Nanobody designs against bacterial holo-[acyl-carrier-protein] synthase

The target was holo-[acyl-carrier-protein] synthase, the bacterial enzyme that attaches a phosphopantetheine arm to acyl carrier protein. The site spanned several strands, a short helix and the adjoining loops. The binder was a nanobody, numbered sequentially along its chain. Every structure and outcome here was computed, and none was measured.

Target sequence: MIHLSIETKKLKDIGKIQKEINDFFTKREQTENQITLAGKLAAKDAFLKGIGIEQPTDFYKKVEIDKMPSGRPFIRILDSNLSQQLSEYKISISISHTKEEAAAICIRYK

Starting nanobody: QVQLVESGGGLVQVGGSLRLSCVVSGSTFSDYQIGWYRQAPGKRREMVADIITEDNIYYAGSVKGRFTISRDNAKKTSYLQMNNVKPEDTGVYYCRLQFDGGYWGQGTQVTVSS

In silico complex, binder last:
């Protein structure tokens, strides 16, 4: 079964996200520019929503959005319990941007 | 293409030791989590140990203090040192690289005999 989640973030809201950067991002992620951070947050929201996390605040730093050598984004799961629960799935993400919004898709399948 | 190949499985006596190896090819090994799972007959595959970072290593309660996971980035290899093995450690052991959506090896059989 394929599960799909889509989330967007308005770039006008990135200033608030930047002020709370330690709540949403790992240290490795915090070196990115504002547009990239918006895309990563959209991807984290899509992933967490897709696995049924309704209160994502405690989970944002349990995942990272990283890049393959090709530049394609992927999700790293930094929590062993979560990693074990999802180990039977393949998880793919895609991120895109406009001048106004970042959007991310998360697909989970076996 | 990323491939993982486990080796080092076999027959081991209760209380004995065994060292498993997992060689990764076709990918950058450094900076990605690598872990070991096992599957006993008729049971679900369970995580045994996971290297998240050098300073963040997970062990399942059933193996803590007996098993040690390590990695050698130059050789693109992870090791699982199994000490003081018990009958419940019997199963197929798999390594997993959390790169992209995750990659598995084919598994190596460990059988603990009394």

At the start, CDR1 lay against target F74, R76 and I77, and CDR2 against L78 and S80. CDR3 reached target M68, R72, I77, S87 and K90, while the framework covered S80, Q84 and S87. Each design was built on the best so far, called the incumbent, and compared with it. All replacements were in the nanobody.

The first design combined D31Y and Y32K in CDR1 and was predicted to be severely damaging. D31 had hydrogen-bonded through its backbone to target R76, and Y32 had rested against target F74. The variant could not be docked reliably. Losing an acid and an aromatic ring while adding a lysine near an arginine may have been a poor match.

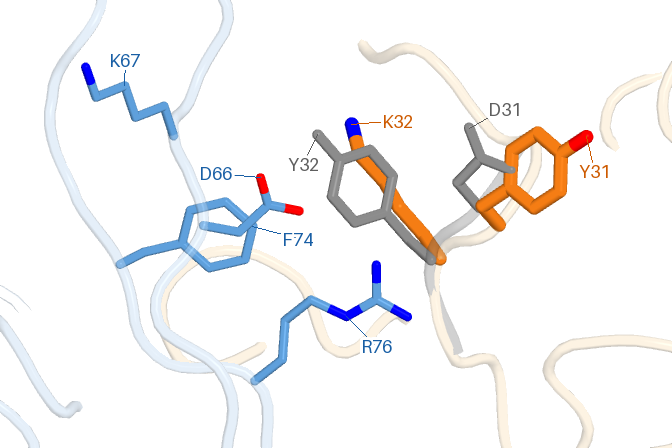
D31Y and Y32K near target D66, K67, F74 and R76, with old side chains gray, new ones orange and target residues blue. These views use one predicted model apiece and draw its polar contacts as dashes; the text follows the consensus of the predictions, so the two can differ.

With R96N and D100Y in CDR3, the modelled interface deteriorated. R96 had lain against target S87, whereas the shorter asparagine found no lasting partner. D100 had touched target M68 and formed a salt bridge with R72. The tyrosine, lacking the charge for that bridge, met target I77 instead, and the nanobody bound in another orientation.

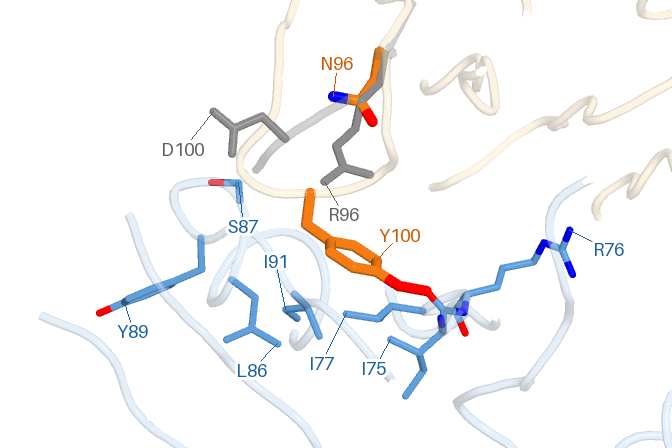
R96N and D100Y with target I75, R76, I77, L86, S87, Y89 and I91.

F99W and D100F, also in CDR3, were predicted to be strongly deleterious. Both original residues had contacted target M68, and D100 had paired with target R72. No dependable binding mode emerged. The missing acid, the extra aromatic bulk or both could have been responsible.

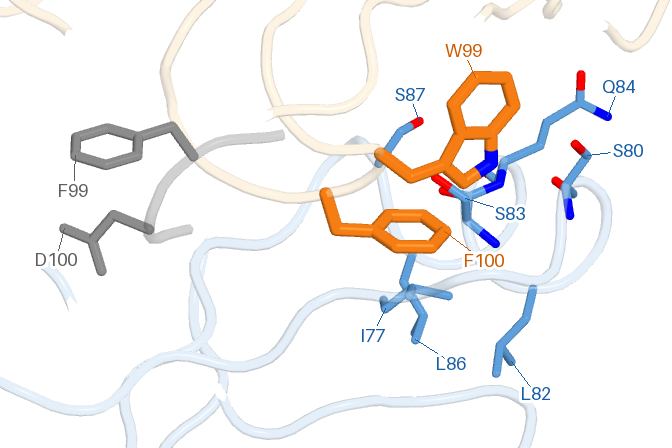
F99W and D100F with target I77, S80, S83, Q84, L86 and S87.

The CDR1 pair T28I and F29R was expected to enhance affinity. Neither position had previously held a stable contact. I28 now grazed target P69, while R29 formed a salt bridge with target D66, hydrogen-bonded to the K67 backbone and leaned on F74, although it also approached the like charges of target R28 and R76. Binder D31 gained salt bridges to those two arginines but came close to target D66. These additions apparently outweighed the loss of binder Y32's contact with F74 and some of binder M47's contacts with the helix. This design became the incumbent.

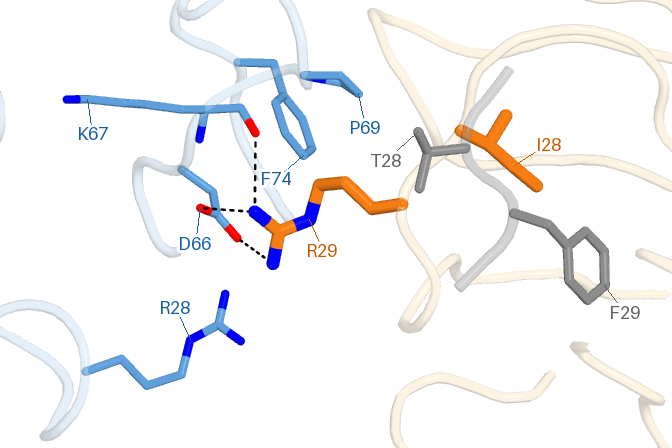
T28I and F29R with target R28, D66, K67, P69 and F74.

R29S in CDR1 together with Y58T in CDR2 was expected to reduce affinity sharply. The small serine kept none of the arginine's contacts with target D66, K67 and F74. Y58 had sat against target S80, but in a changed binding mode the threonine touched and hydrogen-bonded to target R28. Contacts in two separate loops had been given up, so neither replacement could be blamed alone.

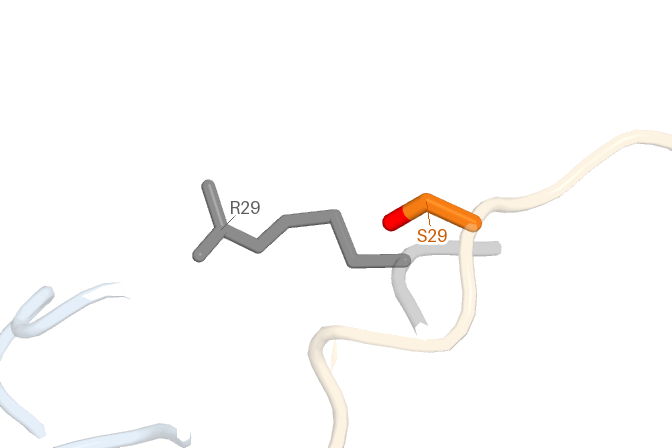
R29S, with no target residue near enough to be drawn.

The modelled interface deteriorated greatly with D31Y in CDR1 and R96Q in CDR3. In the incumbent, D31 had bridged to target R28 and R76, and R96 had hydrogen-bonded to target S83 and lain along S87. The variant had no trustworthy placement. A tyrosine could not supply the salt bridges, and a glutamine may have been too short to stand in for the arginine.

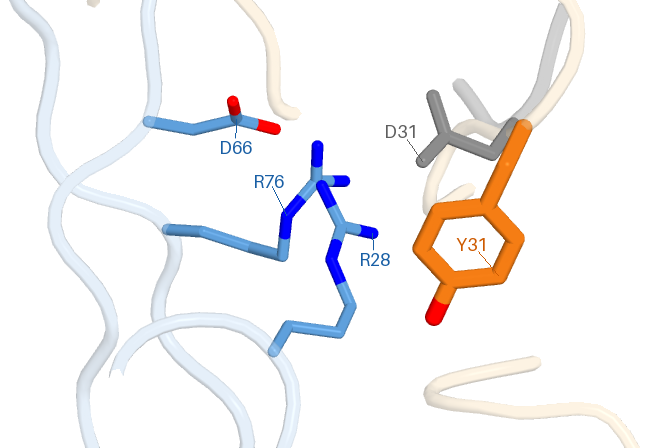
D31Y with target R28, D66 and R76.

Combining R29F in CDR1 with F99L in CDR3 was predicted to be advantageous. The restored phenylalanine packed against target M68 and F74, giving up the arginine's bonds to D66 and K67 but also its closeness to two positive charges. L99 kept F99's contacts with target M68 and F74, though not P69. Binder D100 left M68 and gained a backbone-to-backbone hydrogen bond with target I91. The smaller leucine may have let CDR3 settle against that strand. Both replacements passed into the new incumbent.

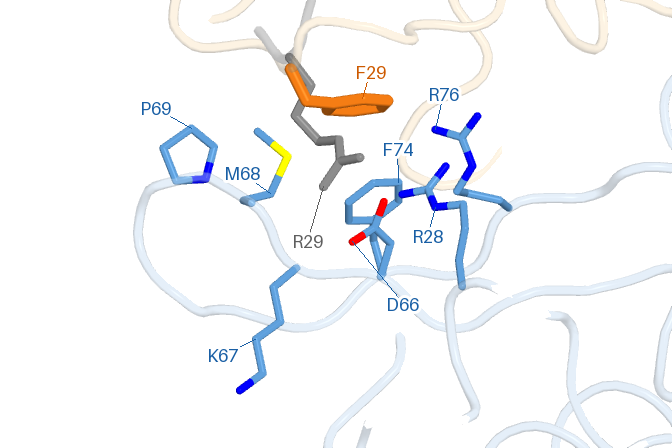
R29F with target R28, D66, K67, M68, P69, F74 and R76.

D50E in CDR2 and L99F in CDR3 were together predicted to be deleterious. D50 had only brushed target S83, and the longer glutamate hydrogen-bonded to both S80 and S83. F99 met target M68 and F74, just as the leucine had. The contacts did not explain the decline, though it showed that added hydrogen bonds need not improve a design.

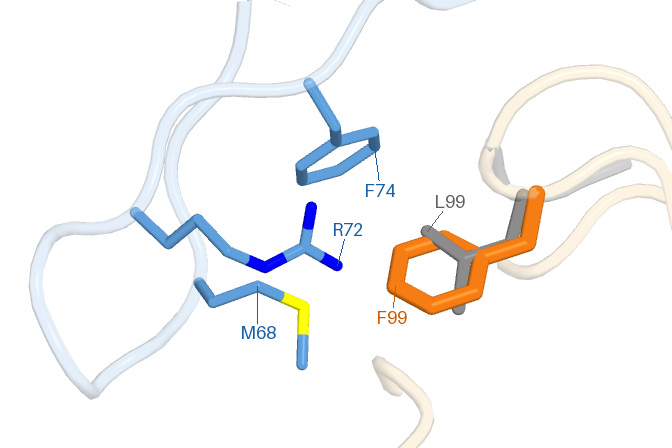
L99F with target M68, R72 and F74.

Q33P in CDR1 with Y58K in CDR2 was predicted to be highly damaging. Q33 had lain against target R76 and hydrogen-bonded to the I77 backbone, while Y58 had covered target S80. The complex could not be modelled with confidence. Proline has no hydrogen-bond donor and restricts the backbone, which offered one plausible cause, but the lysine was not tested separately.

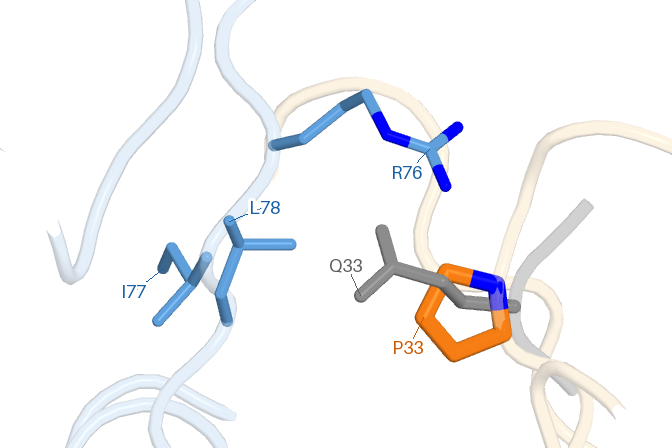
Q33P with target R76, I77 and L78.

After T53S in CDR2 and G101T in CDR3, the modelled interface deteriorated markedly. Position 53 lost a faint contact with target L78. G101 had skimmed target Y89, K90 and I91, and the threonine pressed against K90. Binder M47 regained a hydrogen bond to target Q84, but CDR1 lost its contact with M68 and two interactions with R76. A branched side chain in place of glycine may have nudged the nanobody enough to loosen CDR1.

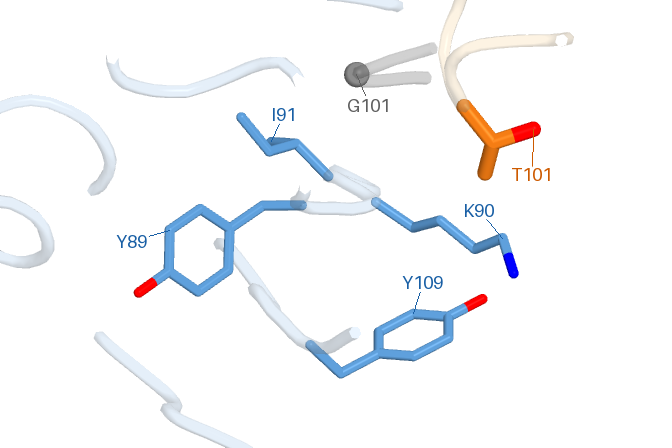
G101T with target Y89, K90, I91 and Y109.

Q33N in CDR1 and D100N in CDR3 were expected to reduce affinity substantially. The shorter N33 lost the glutamine's hold on target R76 and I77 and only grazed M68 and F74. N100 kept neither the salt bridge to target R72 nor the backbone bond to I91, merely brushing K90. The nanobody shifted, separating binder F29 from M68 and F74 and binder D31 from target R28. Even these conservative changes in length and charge seemed to upset the fit.

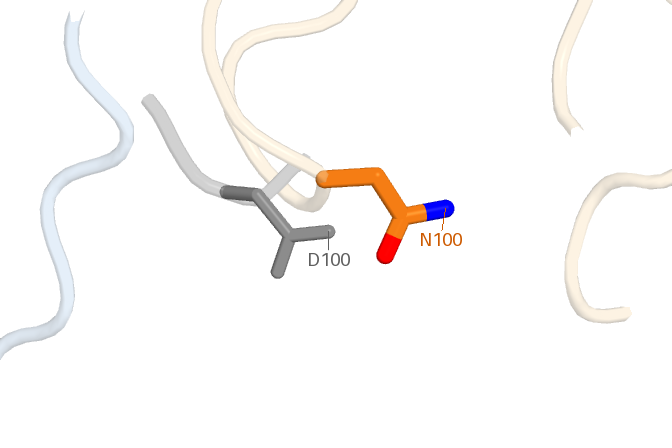
D100N, with no target residue near enough to be drawn.

The design carrying I28M in CDR1 and G102E in CDR3 was predicted to be strongly deleterious. I28 had made only light contact with target P69, whereas the G102 backbone had hydrogen-bonded to target K90. No reliable complex was obtained. Although a glutamate might seem a natural partner for lysine, this close backbone approach may have left no room for it.

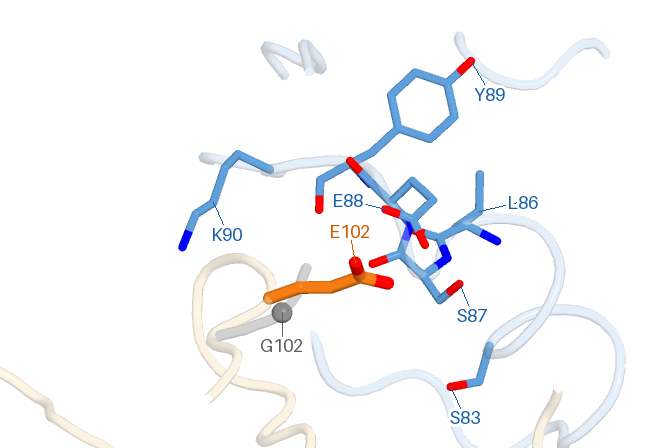
G102E with target S83, L86, S87, E88, Y89 and K90.

F29I in CDR1 and Y103N in CDR3 were predicted to be neutral. The isoleucine met target M68 and F74 as the phenylalanine had, suggesting that this contact did not require a ring. N103 turned a marginal contact with target K90 into a hydrogen bond, and binder W104 gained a contact with target E88. With no clear net benefit, the incumbent stayed.

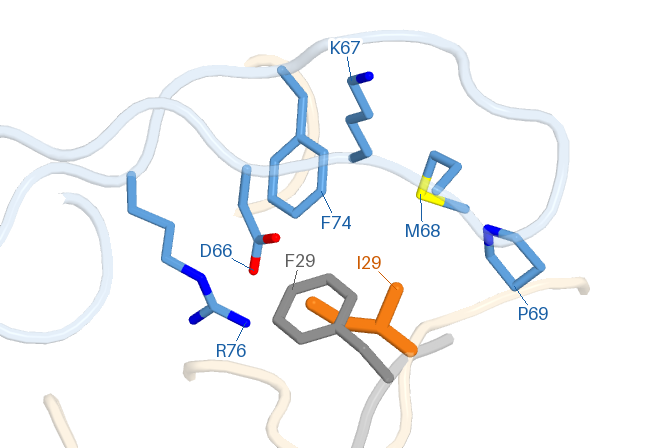
F29I with target D66, K67, M68, P69, F74 and R76.

Q98E and G101V in CDR3 were predicted to be very damaging. Q98 had lain against target I77 and hydrogen-bonded to its backbone and to S83. In a different binding mode, the glutamate paired with target R72 and touched F74, while V101 retained only a glancing contact with target K90. Glutamate lacks the amide's hydrogen-bond donor, and valine adds bulk beside the strand, so either could have dislodged the loop.

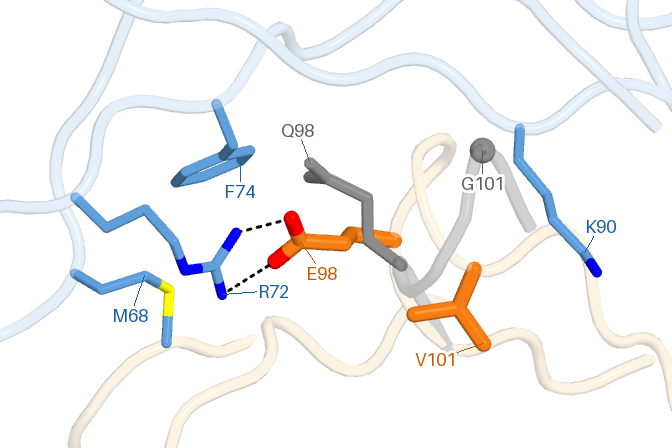
Q98E and G101V with target M68, R72, F74 and K90.

With Q33E in CDR1 and Q98W in CDR3, affinity was expected to fall steeply. Both glutamines had hydrogen-bonded to the backbone of target I77, and the variant yielded no credible placement. Neither a carboxylate nor a large indole was likely to reproduce those amide contacts, even with target R76 nearby to attract the acid.

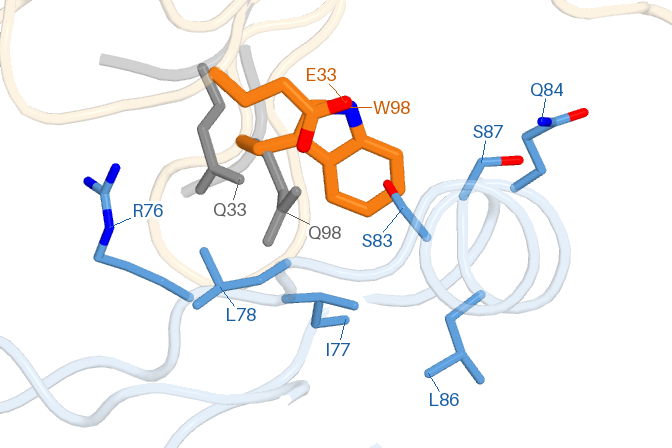
Q33E and Q98W with target R76, I77, L78, S83, Q84, L86 and S87.

S27A in CDR1 with Y58N in CDR2 was predicted to be beneficial. The alanine gave up the serine's faint contacts with target M68 and P69, and the asparagine stayed against target S80. Binder D50 gained a hydrogen bond to S80 and binder Y32 returned to F74, while F29 left M68 and F74 and D31 lost its bridge to target R28. A smaller polar residue at 58 may have eased the fit against the helix, though the contacts left the cause uncertain. This design became the incumbent.

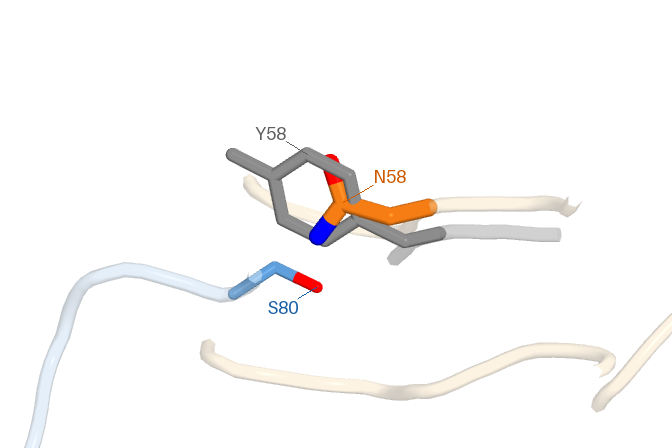
Y58N with target S80.

That last incumbent was the best design overall. It differed from the start by S27A, T28I, Y58N and F99L, with position 29 back at phenylalanine. Its modelled interface was confident and greatly improved over the starting one.

Final nanobody: QVQLVESGGGLVQVGGSLRLSCVVSGAIFSDYQIGWYRQAPGKRREMVADIITEDNINYAGSVKGRFTISRDNAKKTSYLQMNNVKPEDTGVYYCRLQLDGGYWGQGTQVTVSS

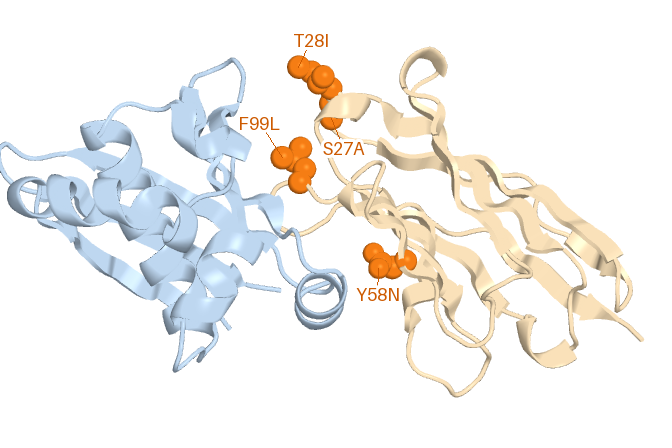
The final complex, with the target pale blue, the nanobody pale orange and side chains that differ from the start as orange spheres.

Since replacements always came in pairs, preferences at single positions remained inferences. The predictions favored a CDR3 with arginine at 96 for target S83 and S87, glutamine at 98 for I77 and S83, and aspartate at 100 for R72 and the I91 backbone. They also favored leucine at 99 and glycines at 101 and 102, where the loop ran close to target K90. In CDR1 they favored isoleucine at 28 against target P69, aspartate at 31 by R76, tyrosine at 32 on F74 and glutamine at 33, although that last contact was not evident in the final model. Position 29 accepted phenylalanine or isoleucine.

Around the target helix, the favored arrangement placed binder D50 and N58 at S80 and the hydrophobic I52 against L78 and S80. The untested framework residues completed the interface, with Y37 and W104 on target S87, M47 on Q84 and R45 paired with E88. The predictions argued against removing the acids at 31 and 100, replacing R96 or the glutamines at 33 and 98, or adding side chains at 101 and 102, since every design that did so fared worse.